# Fitting a minibinder to an arginine-rich surface

How does a small protein grip a surface crowded with arginines? Each carries a positive, hydrogen-bonding tip on a long stalk, so a partner must contend with both charge and shape. A site on an IS5 family transposase from Cytophagales poses this problem to a 65-residue minibinder.

Target sequence: MRRHELTEREWKVVEPHTLGRLGTGRDNRLFVNAVLYRVRTGVAWRDLPERFGPWNTAARRFRRWAQAGVWEALFQAVQEPDYAWVLIDSTTAKAHKAAAGPKKSTPAAEALGRSRGGFCTKVHAVVDALGNGLHLVLTPGQAADSPQLPVLLAALPESPGAVVADKAYDTNAVLDTLAQQQAEAVIPPKATRLDQRGYDDNLYADRNKVERFFGRLKEARGFATRYEKTASSFLAVAHLLAALDWMR

Starting binder: EPERARREQTAFFEKELGGPEARSWAAFLERDMRHPDFDSTSEGRAAWVAELLDDVRDVLERLRQ

Nothing here is measured: all structures and changes in binding are a model's predictions. Every swap is in the binder, and each design is compared with its parent, the best design so far.

## D to F at position 58, R to Q at position 62

Problem: What happens when helix 3 trades these charges for a ring and an amide?

Solution: Predicted binding is far weaker, and the parent stays. The binder's D58 hydrogen-bonds to the target backbone at G20 and R21, as its R62 does at P16, H17 and T18. Phenylalanine cannot make such bonds and glutamine has less reach, so either swap may be responsible.

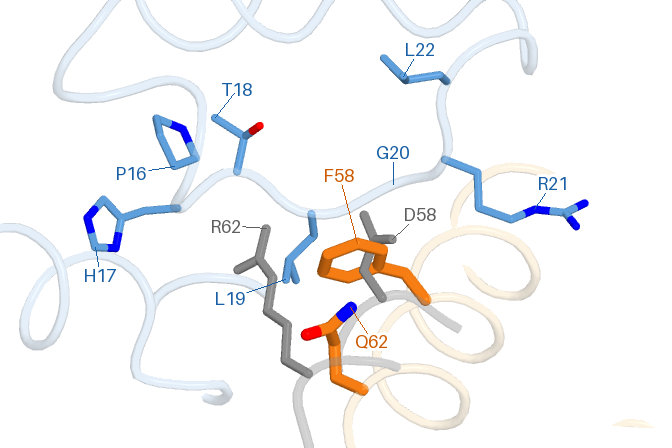
D to F at 58 and R to Q at 62 beside target P16 to L22, with old side chains gray, new ones orange and target residues blue. Only one of the repeated predictions is pictured each time, with dashes for its possible hydrogen bonds; the text follows the consensus of the predictions, so the two can differ.

## D to T at position 54, R to M at position 62

Problem: How do these neutral replacements on helix 3 fare?

Solution: They are expected to reduce affinity sharply and are dropped. D54 only grazes the target, so the likelier cause is methionine's inability to donate R62's hydrogen bonds to the target backbone.

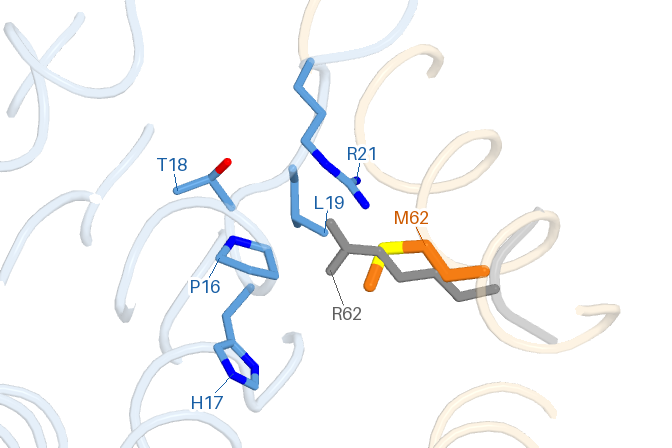
R to M at 62 near target P16, H17 and T18.

## M to L at position 33, D to E at position 58

Problem: What follows from conservative swaps on helices 2 and 3?

Solution: Predicted binding is essentially unchanged, so the parent remains. Neither residue at 33 touches the target steadily. E58 still rests on target L19 and bonds to the G20 backbone, though no longer to R21. Elsewhere, added packing on target R64 may offset lost polar contacts with R63 and R26.

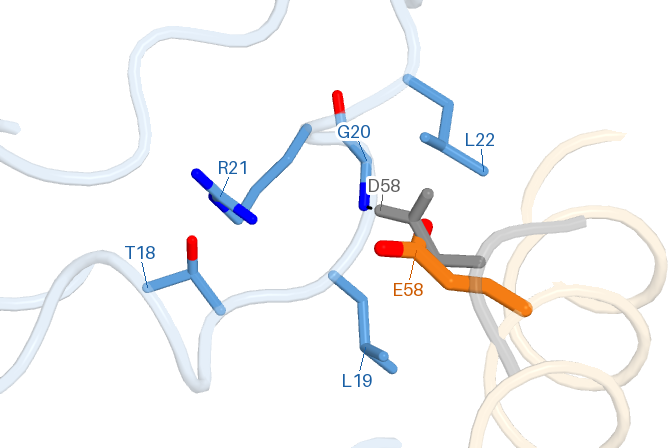
D to E at 58 beside target L19, G20 and R21.

## H to Q at position 35, D to N at position 55

Problem: What do amides do in the loop after helix 2 and on helix 3?

Solution: Predicted binding is much weaker, and neither is kept. H35 hydrogen-bonds to target R63, while D55 forms salt bridges with target R26 and R64 and a hydrogen bond with W65. Asparagine keeps aspartate's shape without its charge, a plausible cost, though Q35 may contribute.

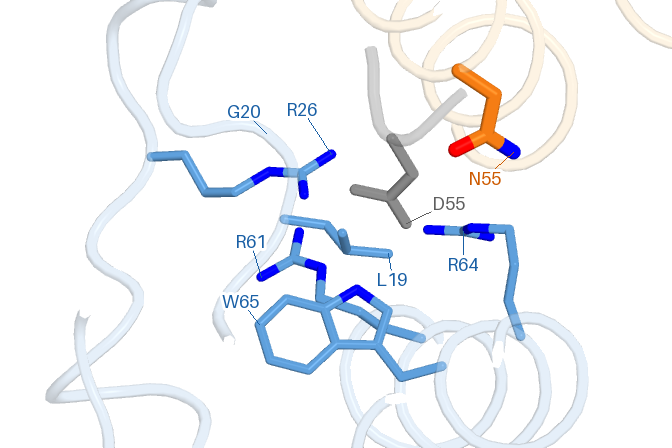
D to N at 55, overlaid on the parent's pose, with target R26, R64 and W65.

## F to N at position 28, W to N at position 48

Problem: Suppose aromatic residues on helices 2 and 3 become small and polar?

Solution: This is expected to reduce affinity greatly, leaving the parent in place. F28 lies against target R63, R64 and Q67, whereas W48 merely brushes target R60. Flat rings pack well against arginine, so losing F28 probably matters more.

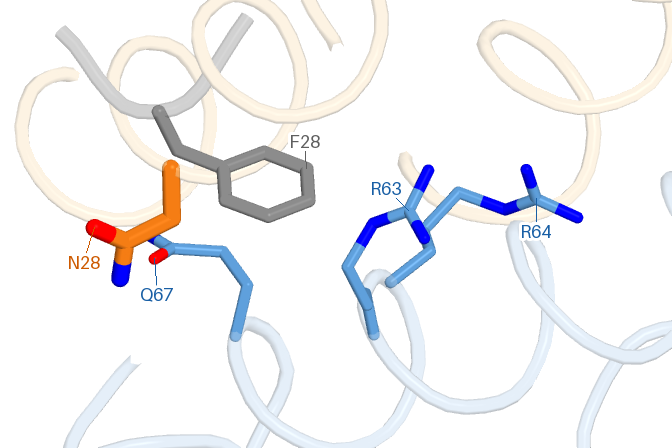
F to N at 28, overlaid on the parent's pose, with target R63, R64 and Q67.

## E to L at position 51, D to E at position 54

Problem: What if helix 3 loses one acid and lengthens another?

Solution: The design is set aside, with far weaker predicted binding. E51 pairs with target R61 and R64, which leucine's hydrocarbon cannot do. That seems a larger disturbance than extending the peripheral D54.

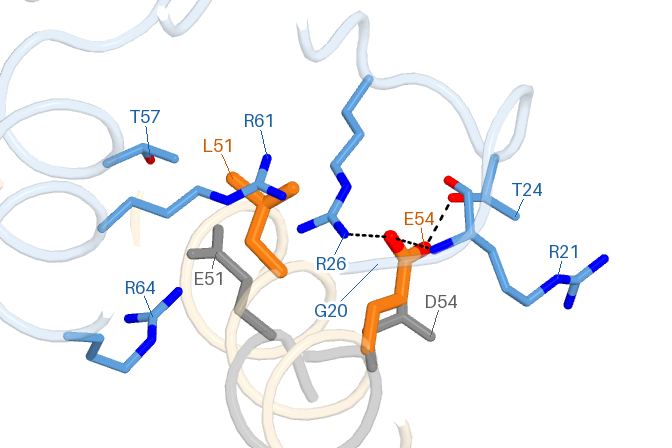
E to L at 51 and D to E at 54 near target T24, R26, R61 and R64.

## R to W at position 34, W to E at position 48

Problem: How does the binder respond to a new ring on helix 2 and a new acid on helix 3?

Solution: Predicted binding is weaker, so the parent stands. R34 skims target K104, and W34 finds no lasting partner. E48 gains a hydrogen bond to target T57 and a salt bridge to R64, but the binder's H35 loses target R63, and its D37 leaves target W55. Those loop losses may outweigh the gains.

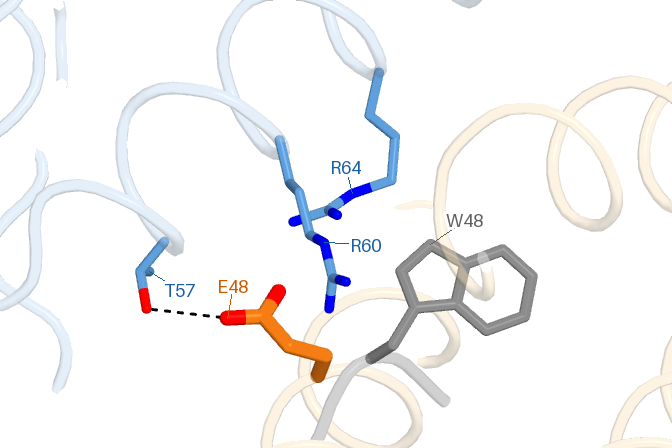
W to E at 48 among target T57, R60 and R64.

## D to E at position 32, D to E at position 54

Problem: What does an extra methylene do for these acids on helices 2 and 3?

Solution: The pair is expected to enhance affinity, and this design becomes the parent. E32 keeps the salt bridge to target R63 and now also packs against it, while E54 reaches target T24. Added reach with the same charge may improve the fit, though neither swap can claim the credit alone.

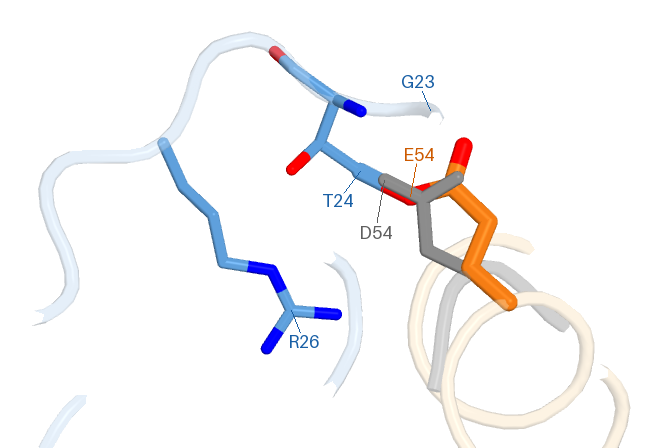
D to E at 54 beside target G23, T24 and R26.

## H to N at position 35, E to S at position 51

Problem: How do smaller polar residues serve in the loop and helix 3?

Solution: They give much weaker predicted binding and are discarded. In this parent, H35 leans on target R63, and E51 forms salt bridges with target R26, R61 and R64. Serine, like leucine earlier, offers no charge, which suggests that position 51 needs its acid.

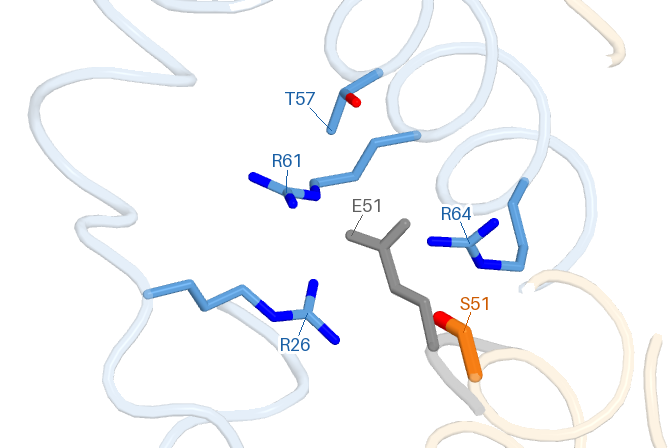
E to S at 51, overlaid on the parent's pose, with target R26, R61 and R64.

## F to D at position 28, R to E at position 31

Problem: What comes of making helix 2 more negative?

Solution: A large reduction in affinity is expected, and the parent is retained. R31 hardly meets target Q67, but F28 covers target R63, R64 and Q67. Complementary charge apparently cannot replace that packing, although E31 could share the blame.

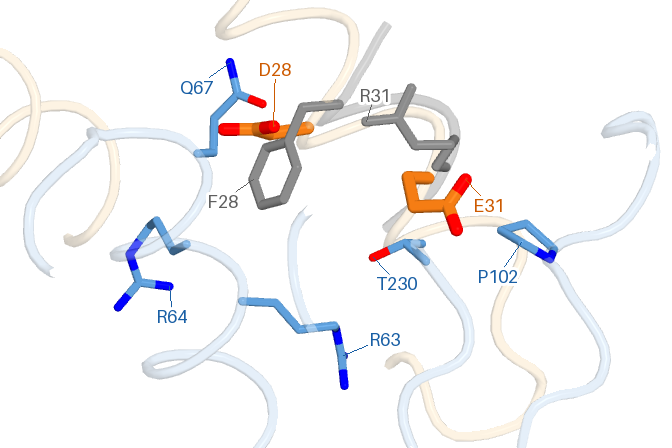
F to D at 28 and R to E at 31, overlaid on the parent's pose, near target R63, R64 and Q67.

## W to T at position 25, E to H at position 54, D to I at position 55

Problem: What if helix 2 exchanges a ring while helix 3 exchanges neighboring acids?

Solution: Predicted binding is far weaker, and none of the swaps carries forward. W25 spreads over target R64, Q67 and A68, a span threonine is unlikely to cover. Isoleucine cannot make D55's salt bridges, and H54 replaces the residue touching target T24. Any of these could contribute.

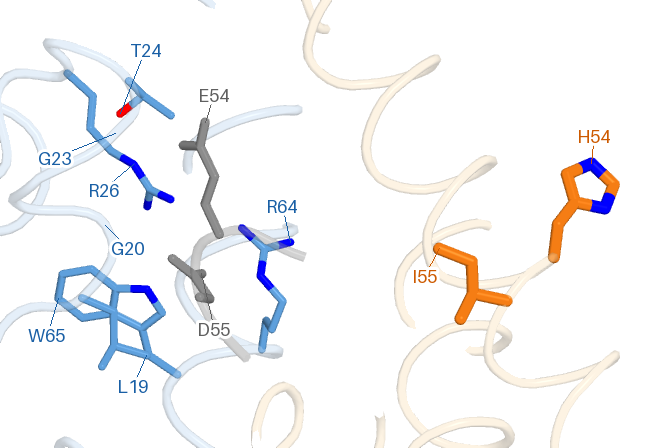
D to I at 55 and E to H at 54, overlaid on the parent's pose, near target T24, R26, R64 and W65.

## S to T at position 24, F to Y at position 28

Problem: What do an added methyl and hydroxyl do on helix 2?

Solution: They are expected to reduce affinity steeply, so the parent holds. S24 hydrogen-bonds to target Q67, which the binder's F28 also touches. This patch may leave little room, but the design yields no reliable bound structure to confirm that.

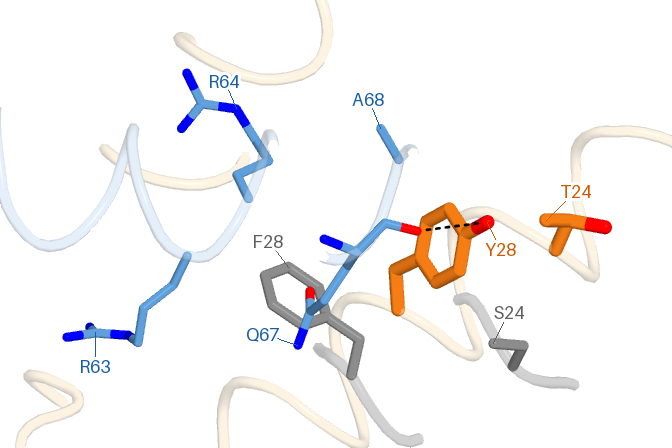
S to T at 24 and F to Y at 28 against target R63, R64, Q67 and A68.

## D to P at position 39, W to Y at position 48

Problem: How do a loop proline and a smaller ring on helix 3 perform?

Solution: Predicted binding is stronger, and both swaps enter the parent. D39 has no steady partner, whereas P39 nestles against target R60, and Y48 preserves tryptophan's packing on that arginine. The binder's D37 also gains a salt bridge and a backbone hydrogen bond with R60. Proline may steady the loop, though its effect is not separated from tyrosine's.

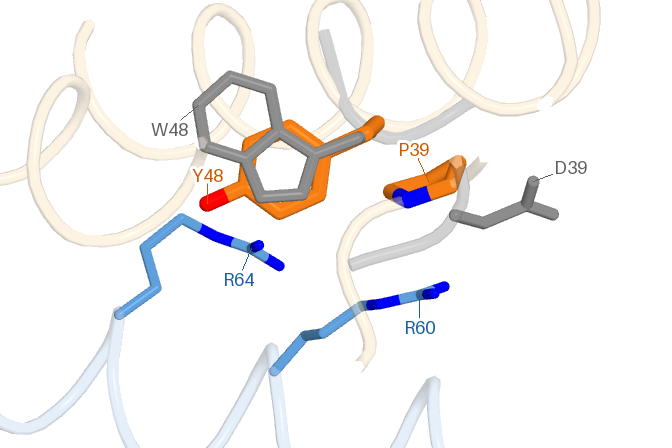
D to P at 39 and W to Y at 48 near target R60 and R64.

## A to I at position 5, E to D at position 54

Problem: What results from more bulk on helix 1 and a shorter acid on helix 3?

Solution: Much weaker binding is predicted, and the parent is unchanged. E54 here touches target G20 and T24 and pairs with R26, while A5 makes no steady target contact. Shortening may cost packing, or isoleucine may disturb the binder's fold; the contacts do not settle it.

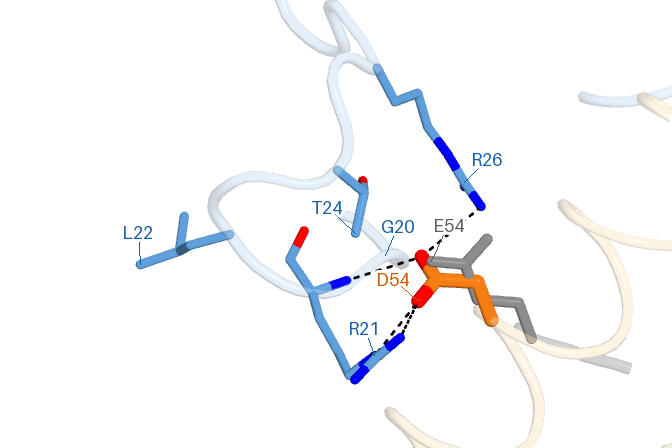
E to D at 54 near target G20, T24 and R26.

## L to E at position 53, E to D at position 54, L to A at position 60

Problem: What if that shorter acid comes with two leucine replacements on helix 3?

Solution: The combination is expected to enhance affinity greatly and is kept. D54 retains the salt bridge to target R26 without glutamate's packing, so aspartate alone seems unlikely to explain the previous result. Positions 53 and 60 have no steady target contact before or after. The binder's V59 gains target A68 while its D58 slips off target L19, hinting at a helix adjustment, but the contacts do not explain so large a gain.

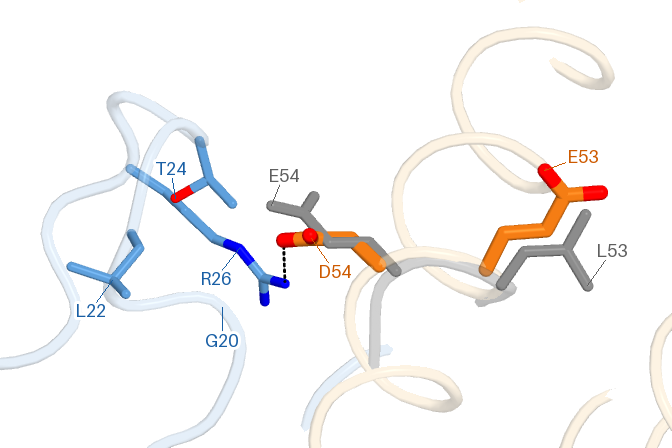
L to E at 53 and E to D at 54 near target G20, L22, T24 and R26.

## What this target wants

The last design is the best overall, with far stronger predicted binding than the start. It carries E32, P39, Y48, E53 and A60, with position 54 back at aspartate.

Final binder: EPERARREQTAFFEKELGGPEARSWAAFLEREMRHPDFPSTSEGRAAYVAELEDDVRDVAERLRQ

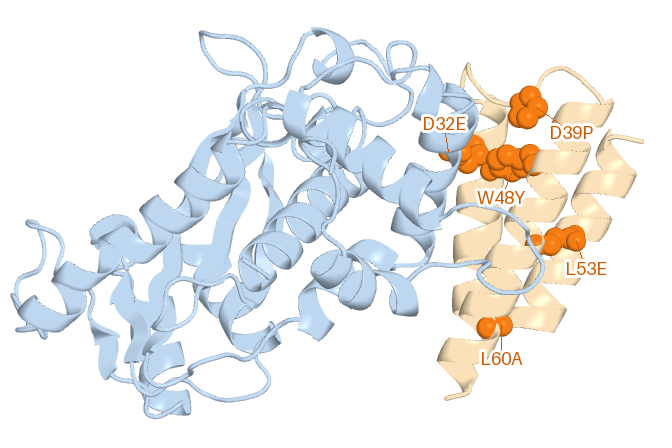
The final complex, with the target pale blue, the binder pale orange and side chains that differ from the start as orange spheres.

The predictions favor acids at binder positions 32, 37, 51, 54 and 55, facing target R26, R60, R61, R63 and R64. Either acid can serve at 54, depending on the accompanying swaps. They also favor packing around those arginines: binder W25 and F28 along the target helix from R63 to A68, and binder P39 and Y48 against target R60. Hydrogen bonds complete the interface, from binder S24 to target Q67, and from binder R62 and an acid at 58 to the target backbone.

Designs that neutralize 51, 55 or 62, remove the rings at 25 or 28, put amides at 35, or enlarge 24 and 28 together all have much weaker predicted binding, though each warning comes from combined swaps. Even on this positive surface, the predictions favor well-placed charge supported by packing over simply adding acids.